# A nanobody against a DUF4286 family protein

An arginine on a β-strand, offering both a charged side chain and backbone hydrogen-bonding groups, marks this site on a DUF4286 family protein from Silvanigrella. Helices flank it. All structures and binding outcomes here are computed, not measured.

Target: MILYEVTCILKEKKIEEDFVKYMTTKHVKEVFDTGCFFNASFIKTENPLIYRSSYFVKNKELLDNYVSNFAPKLRQDVINKFSEGAIEFQRTVCEVLFHDSI

Starting nanobody: QVQLQESGGGLVQAGGSLRLSCAASGRTDSIYGMGWFRQAPGTEREFVAAIIWSSGNTYYADSVKGRFTISIDKAKNTVYLQMNSLKPEDTAVYYCAADIIGYSSPSGYYWGQGTQVTVSS

The two are predicted to dock like this:
């Protein structure tokens, strides 16, 4: 089981409200609806202007399929909405060594 | 940081072939995948092809399937795009892209400077 995370670093406070609305009402849902992930969350961190989207994926094959077939369009959609350079993205791929849920 | 240097662009007649190369340098140990995008004047940058670094799995846009082939040389940190049966609609600036894990980027990719491909009829 893999955790795929995207850290979003906003370069200006003025886009924050629109970004959070876009992510919570549209973009994260569209990523989830690709069928590659079985869980999706959008997270406000304690650091100002830093957010994270977290996705659980069953295996590397599904992650590779997302990154190649869906991510190009979905990443471009964010850039079209907020212009290039307004948000920096850091991506991490982690093996899940323990998972429990309520 | 990762730097990407494209080469192999140029002018070619319709039906001809070109091979693009993209050499990666710098922090290349975290490359997840590499690929090619293209942009014609007045259009959005569009996906062309990608290859996953670890598996060698390849992915293509429908418009180039069967004509273009992406490949890598891991020892040289280089990705290639073999473009066959070229058409005038393939005319664009071709950008190499790297998907790097653990490093920040403005678009989610590190980009090369681009190389012009012009296909004359």
């Amino acid at each position: 089981m893999i955790l795929y995370e995207v850290t979003c670093i906003l370069k200006e406070k003025k886009i924050e409200e629109d970004f959070v609305k876009y992510m919570t009402t549209k973009h994260v849902k569209e990523v989830f609806d690709t069928g590659c992930f079985f869980n999706a969350s959008f997270i406000k961190t304690e650091n100002p202007l830093i957010y994270r989207s977290s996705y659980f994926v069953k295996n590397k094959e599904l992650l590779d399929n997302y990154v190649s077939n869906f991510a190009p369009k979905l990443r471009q959609d964010v850039i079209n909405k907020f212009s290039e350079g307004a948000i920096e993205f850091q991506r991490t791929v982690c093996e899940v060594l323990f998972h429990d849920s309520i | 940081q990762v730097q990407l240097q494209e080469s192999g662009g140029g002018l070619v007649q319709a039906g001809g072939s070109l091979r693009l190369s993209c050499a990666a340098s710098g922090r290349t140990d975290s490359i997840y995948g590499m690929g090619w995008f293209r942009q014609a004047p007045g259009t959005e940058r569009e996906f062309v092809a990608a290859i996953i670094w670890s598996s060698g799995n390849t992915y293509y846009a429908d418009s180039v399937k069967g004509r273009f082939t992406i490949s890598i040389d891991k020892a040289k940190n280089t990705v290639y795009l073999q473009m066959n049966s070229l058409k005038p609609e393939d005319t664009a600036v071709y950008y190499c892209a790297a998907d790097i894990i653990g490093y920040s980027s403005p678009s989610g990719y590190y980009w090369g400077q681009g190389t012009q491909v012009t296909v004359s009829s």

Numbering is sequential along each chain, not by an antibody scheme. Substitutions are always in the binder, and each design is compared with its parent, the best design so far.

Initially, the binder's CDR3 loop runs along target Phe89, Gln90 and Arg91, while its Asp99 forms a salt bridge with target Arg75. CDR1, CDR2 and the framework meet the helical surface from target Lys60 to Pro72.

## p.Ser105Arg + p.Gly108Ser + p.Tyr109Asp

One would expect this variant to bind much more weakly than the parent. In the parent, the backbones of Ser105 and Gly108 hydrogen-bond to target Phe89 and Arg91, and Tyr109 lies against target Arg75. The variant has no reliable pose, so the damage cannot be localized.

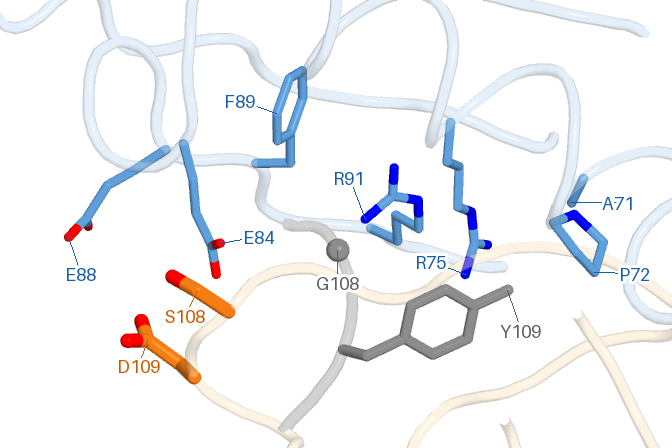
p.Tyr109Asp and p.Gly108Ser overlaid on the parent's pose near target Arg75 and Arg91, with old side chains gray, new ones orange and target residues blue. Only one of the repeated predictions is pictured each time, with dashes for its possible hydrogen bonds; some don't hold up in repeat predictions, and the text doesn't count them.

## p.Ile101Phe

Introducing this substitution sharply lowers predicted affinity. Ile101 in CDR3 rests on target Arg91 and Val93, and with phenylalanine no convincing complex emerges. The rigid ring is probably too bulky here.

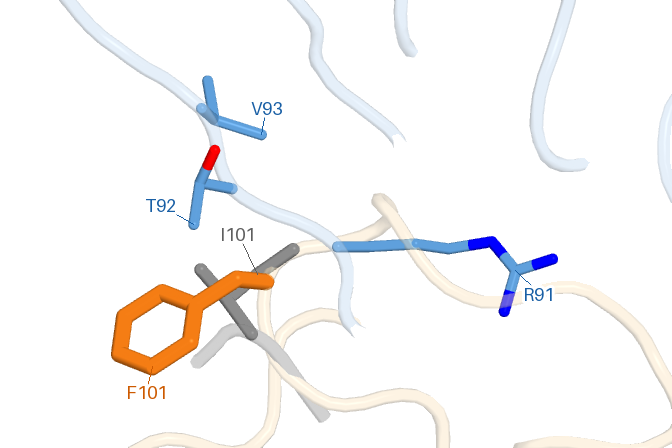
p.Ile101Phe overlaid on the parent's pose beside target Arg91, Thr92 and Val93.

## p.Tyr59Gln + p.Ser104Arg + p.Ser105Gly

Predicted affinity improves, and this design becomes the parent. Ser104 touched target Glu88; the longer, positive Arg104 forms a salt bridge with it and reaches target Ile9 and Gln90, despite the nearby positive Lys11. Gly105 keeps the backbone bond to target Phe89, and Gln59 in CDR2 adds target Asn69 to the Ser68 contact. Charge pairing plausibly helps, but no substitution is isolated.

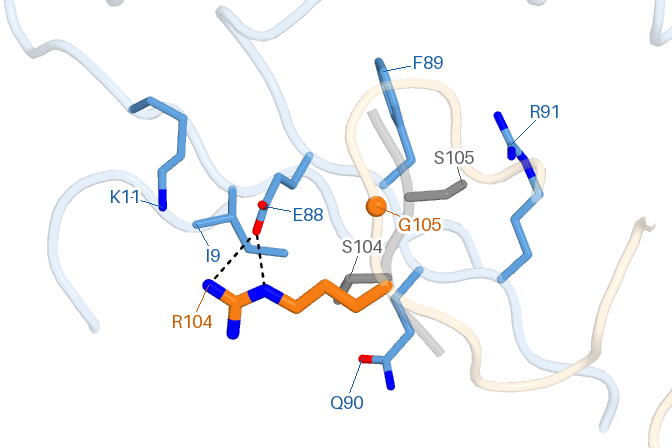
p.Ser104Arg and p.Ser105Gly beside target Ile9, Lys11, Glu88 and Phe89.

## p.Gln59Ser

The modelled effect on target engagement is an improvement, so Ser59 is carried forward. Glutamine simply lay against target Ser68 and Asn69. Serine keeps both contacts and adds hydrogen bonds to Asn69 and the Ser68 backbone, suggesting that a short hydroxyl side chain suits this helix.

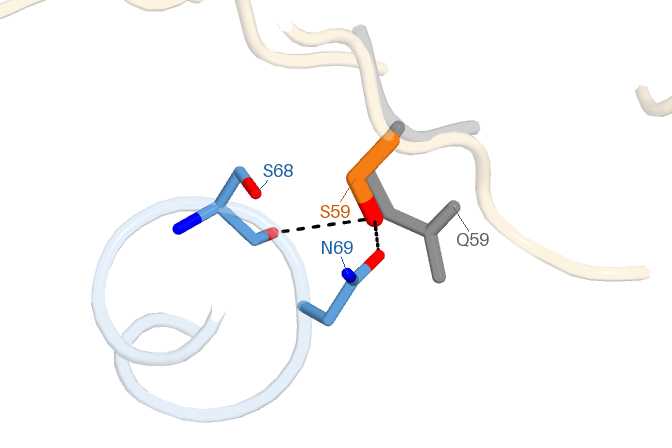
p.Gln59Ser beside target Ser68 and Asn69.

## p.Tyr32His + p.Gly105Leu + p.Ser107Arg

We would expect far weaker binding from this combination. His32 in CDR1 keeps tyrosine's hydrogen bond to target Asp64 but loses contact with target Val93. Leu105 preserves the backbone bond to target Phe89. Position 107 trades a backbone bond to target Arg91 for a salt bridge with target Glu84. These contacts do not readily explain so large a drop, and the parent stays.

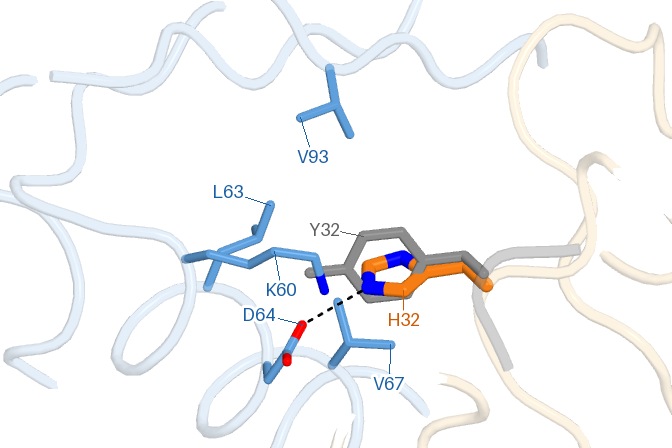
p.Tyr32His among target Leu63, Asp64, Val67 and Val93.

## p.Ser59Ile + p.Gly102His + p.Arg104Trp

Introducing these substitutions greatly reduces computed affinity and leaves no dependable pose. Isoleucine lacks the hydroxyl of Ser59, and tryptophan cannot form a salt bridge with target Glu88. Histidine may also crowd the place where the Gly102 backbone bonds to target Gln90 and Arg91. Any of these could be responsible.

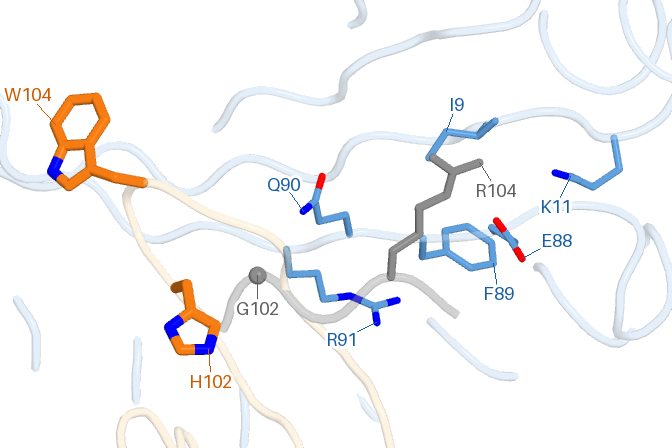
p.Arg104Trp and p.Gly102His overlaid on the parent's pose near target Glu88, Gln90 and Arg91.

## p.Ile52Phe + p.Asn57Gly + p.Ser107Asn

Predicted affinity rises, making this the new parent. Asn107 keeps the backbone bond to target Arg91, adds one to target Ile87 and rests on target Ile79. In CDR2, Phe52 retains contact with target Val67 and Ser68 but not Asp64, while Gly57 gives up only glancing contacts. Framework Phe37, Gln39 and Arg45 gain contacts with target Ile79, Glu84 and Gln76, respectively. Better seating of the whole binder may explain the gain, though the three contributions cannot be separated.

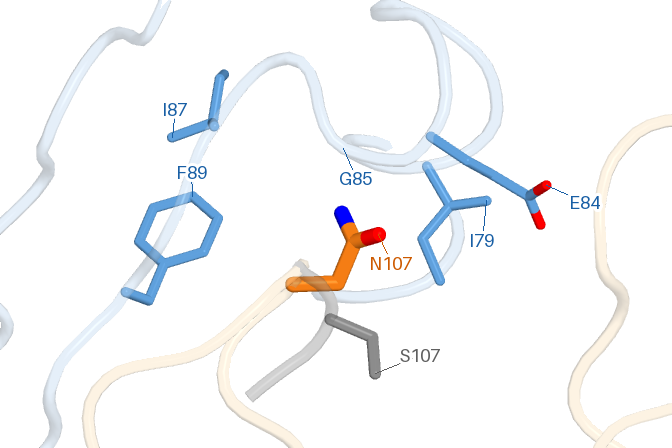
p.Ser107Asn beside target Ile79, Glu84 and Ile87.

## p.Tyr32His

On its own, this substitution is predicted to reduce engagement. Histidine still touches target Val67 but loses tyrosine's hydrogen bond to target Asp64. Since it kept that bond in the earlier combination, which also fared worse, tyrosine's larger ring may matter too. Tyr32 stays.

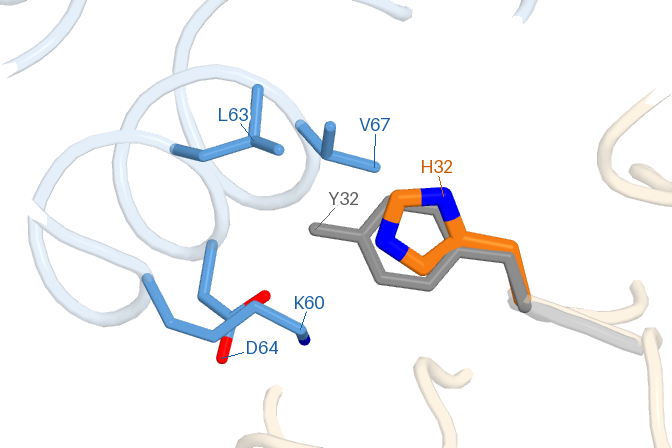
p.Tyr32His beside target Asp64 and Val67.

## p.Ser54Glu + p.Ile101Leu + p.Arg104Tyr

This variant should bind much more weakly than the parent, according to the prediction. Ser54 in CDR2 hydrogen-bonds to target Lys60, Ile101 now only grazes the strand, and Arg104 pairs with target Glu88. Glutamate might seem a good partner for lysine, but the variant finds no trustworthy pose. Losing the charge at 104 is one possible cause.

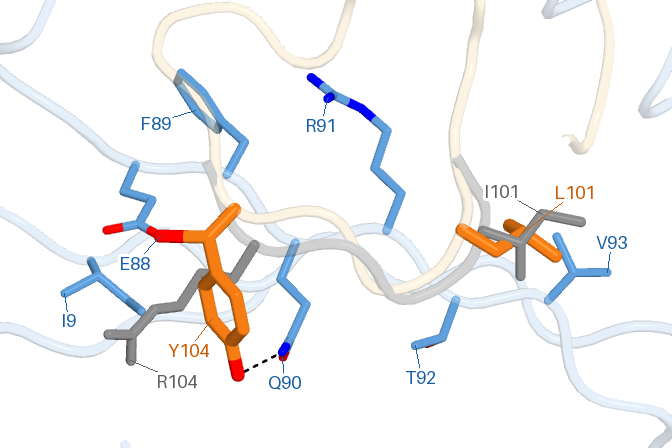
p.Arg104Tyr and p.Ile101Leu near target Glu88, Gln90 and Val93.

## p.Ser59Gly

Introducing glycine here causes a large fall in predicted affinity. The hydrogen bond to the target Ser68 backbone gives way to a faint contact, and binder Gln39 loses its bond to target Glu84. Serine's advantage over glutamine therefore seems to involve its hydroxyl, beyond smallness alone.

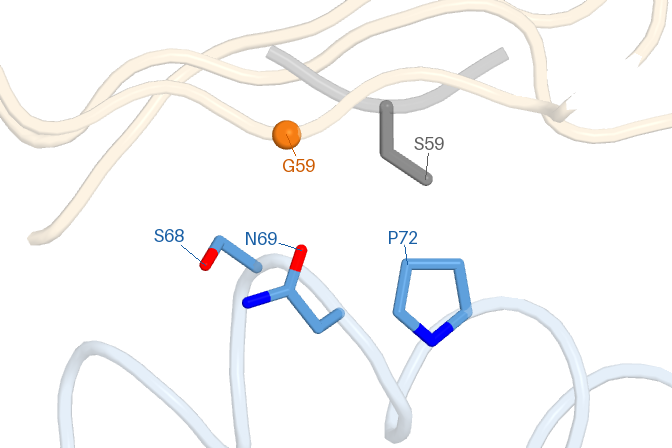
p.Ser59Gly beside target Ser68, Asn69 and Pro72.

## p.Ile101Gln + p.Gly102Thr + p.Arg104Asn

Computed affinity is greatly diminished, with no credible complex. Position 101 turns polar near target Val93, a branched side chain replaces the glycine bonded to target Gln90 and Arg91, and neutral asparagine cannot balance target Glu88. Each could plausibly disturb CDR3.

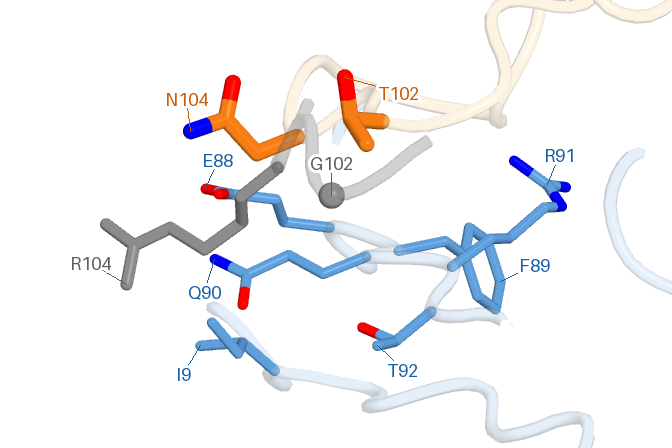
p.Arg104Asn and p.Gly102Thr near target Glu88, Gln90 and Arg91.

## p.Ser55Glu + p.Ser59Gly + p.Ile101Leu

The predicted effect on engagement is a large reduction. Ser55 brushed target Asp64 and Ser68, whereas Glu55 makes no lasting contact, perhaps repelled by the aspartate. Leu101 settles on target Val93, but the bonds from binder positions 59 and 54 to target Ser68 and Lys60 disappear. Because p.Ser59Gly alone is so costly, the other two substitutions cannot be judged.

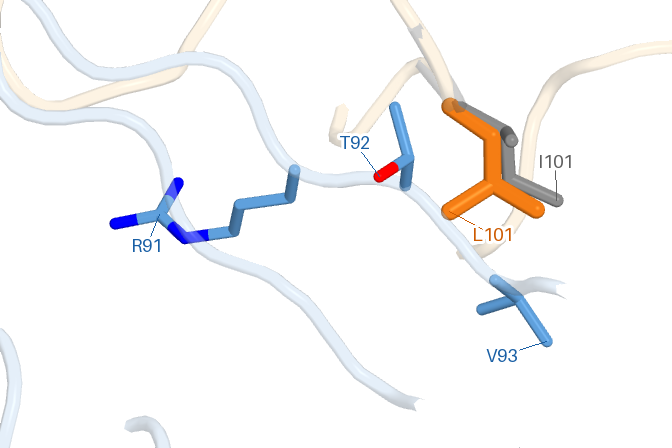
p.Ile101Leu beside target Arg91, Thr92 and Val93.

## p.Phe52Leu

One would expect this variant to bind about as tightly as the parent, which is retained. Leucine keeps contact with target Val67 and exchanges target Ser68 for Asp64. A hydrophobic side chain apparently suffices here without being aromatic.

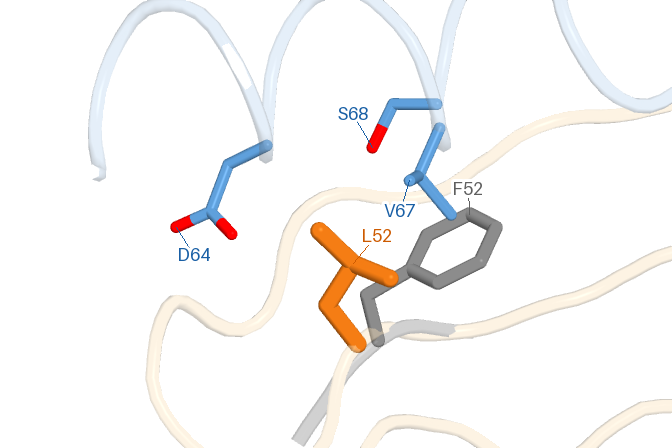
p.Phe52Leu beside target Asp64, Val67 and Ser68.

## p.Tyr103Arg + p.Asn107Gln + p.Tyr109Arg

Introducing this set steeply lowers modelled affinity, and the pose becomes uncertain. Tyr103 skims the strand near target Arg91, Asn107 rests on target Ile79, and Tyr109 hydrogen-bonds to target Arg75. Two new positive charges near the target's arginines may be repelled, although the longer glutamine could also contribute.

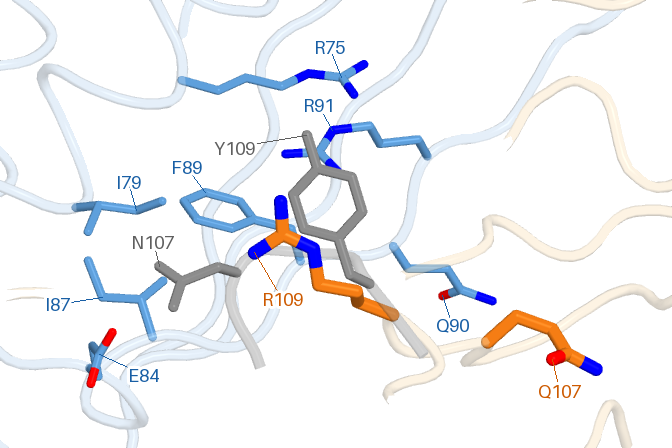
p.Asn107Gln and p.Tyr109Arg overlaid on the parent's pose near target Arg75, Ile79 and Ile87.

## p.Ser54Ile + p.Ser55Glu + p.Gly105Arg

Predicted affinity falls far below the parent's, without a well-defined pose. Ile54 lacks the hydroxyl that bonded to target Lys60, and Glu55 puts an acid near target Asp64. Arg105 adds bulk where the backbone pairs with target Phe89. Every design with a large residue at 105 fares badly, but always alongside other substitutions.

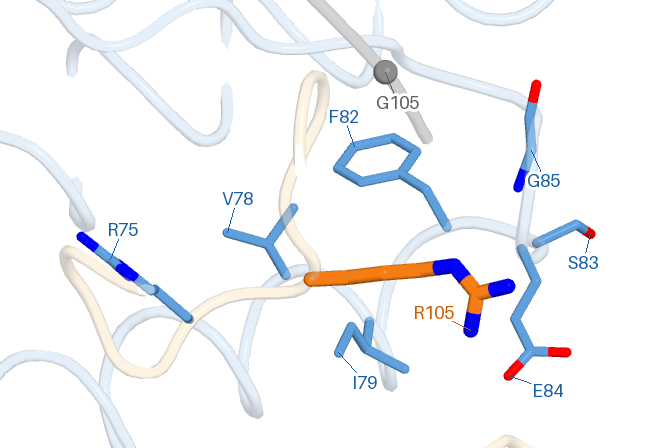
p.Gly105Arg overlaid on the parent's pose near target Arg75, Val78, Ile79 and Phe82.

## p.Phe52Ile + p.Ser55Ala + p.Arg104Ser

Computed engagement is greatly reduced. Ile52 still touches target Val67 and Ser68, and Ala55 only grazes target Asp64. Ser104 bonds to the target Phe89 backbone but loses the Glu88 salt bridge and Ile9 contact, and several framework contacts vanish. Losing arginine is a likely cause, though not an isolated one.

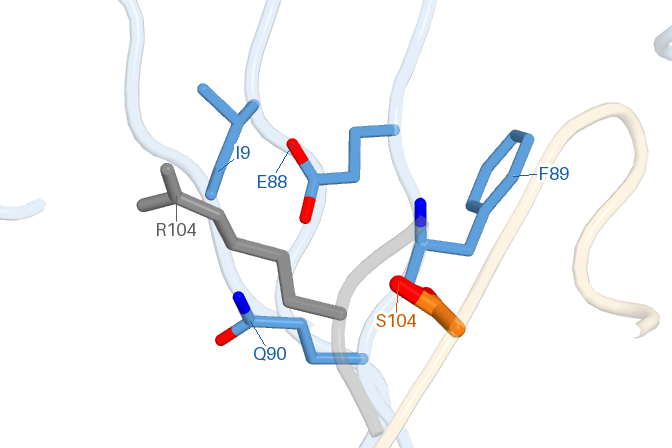
p.Arg104Ser beside target Ile9, Glu88, Phe89 and Gln90.

## What this target wants from a binder

The best design carries p.Ile52Phe + p.Asn57Gly + p.Tyr59Ser + p.Ser104Arg + p.Ser105Gly + p.Ser107Asn. It has a confidently modelled interface and is predicted to bind far better than the start.

Final nanobody: QVQLQESGGGLVQAGGSLRLSCAASGRTDSIYGMGWFRQAPGTEREFVAAIFWSSGGTSYADSVKGRFTISIDKAKNTVYLQMNSLKPEDTAVYYCAADIIGYRGPNGYYWGQGTQVTVSS

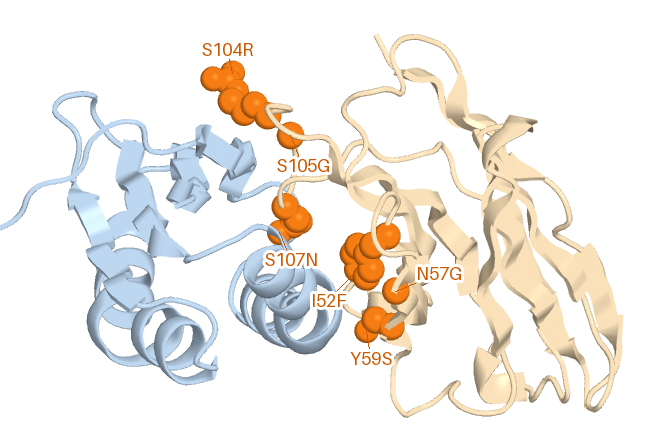
The final complex, with the target pale blue, the binder pale orange and side chains that differ from the start as orange spheres.

The predictions favor a CDR3 that hydrogen-bonds through its backbone to target Ile87, Phe89, Gln90 and Arg91, using Gly102, Gly105, Asn107 and Gly108. They also favor a long positive side chain at binder position 104, facing target Glu88, though this preference and those for the glycines and Asn107 rest on combined substitutions. Binder Asp99 and Tyr109 hold target Arg75, and framework Gln39 and Arg45 hold target Glu84.

Along the helix, single substitutions give clearer evidence. The predictions favor serine at binder position 59 for the target Ser68 backbone, tyrosine at 32 for target Asp64 and Val67, and hydrophobic phenylalanine or leucine at 52. They disfavor phenylalanine at 101, glycine at 59 and histidine at 32. More tentatively, they argue against bulk at 102 or 105, a neutral residue at 104, and added positive charge beside the target's arginines.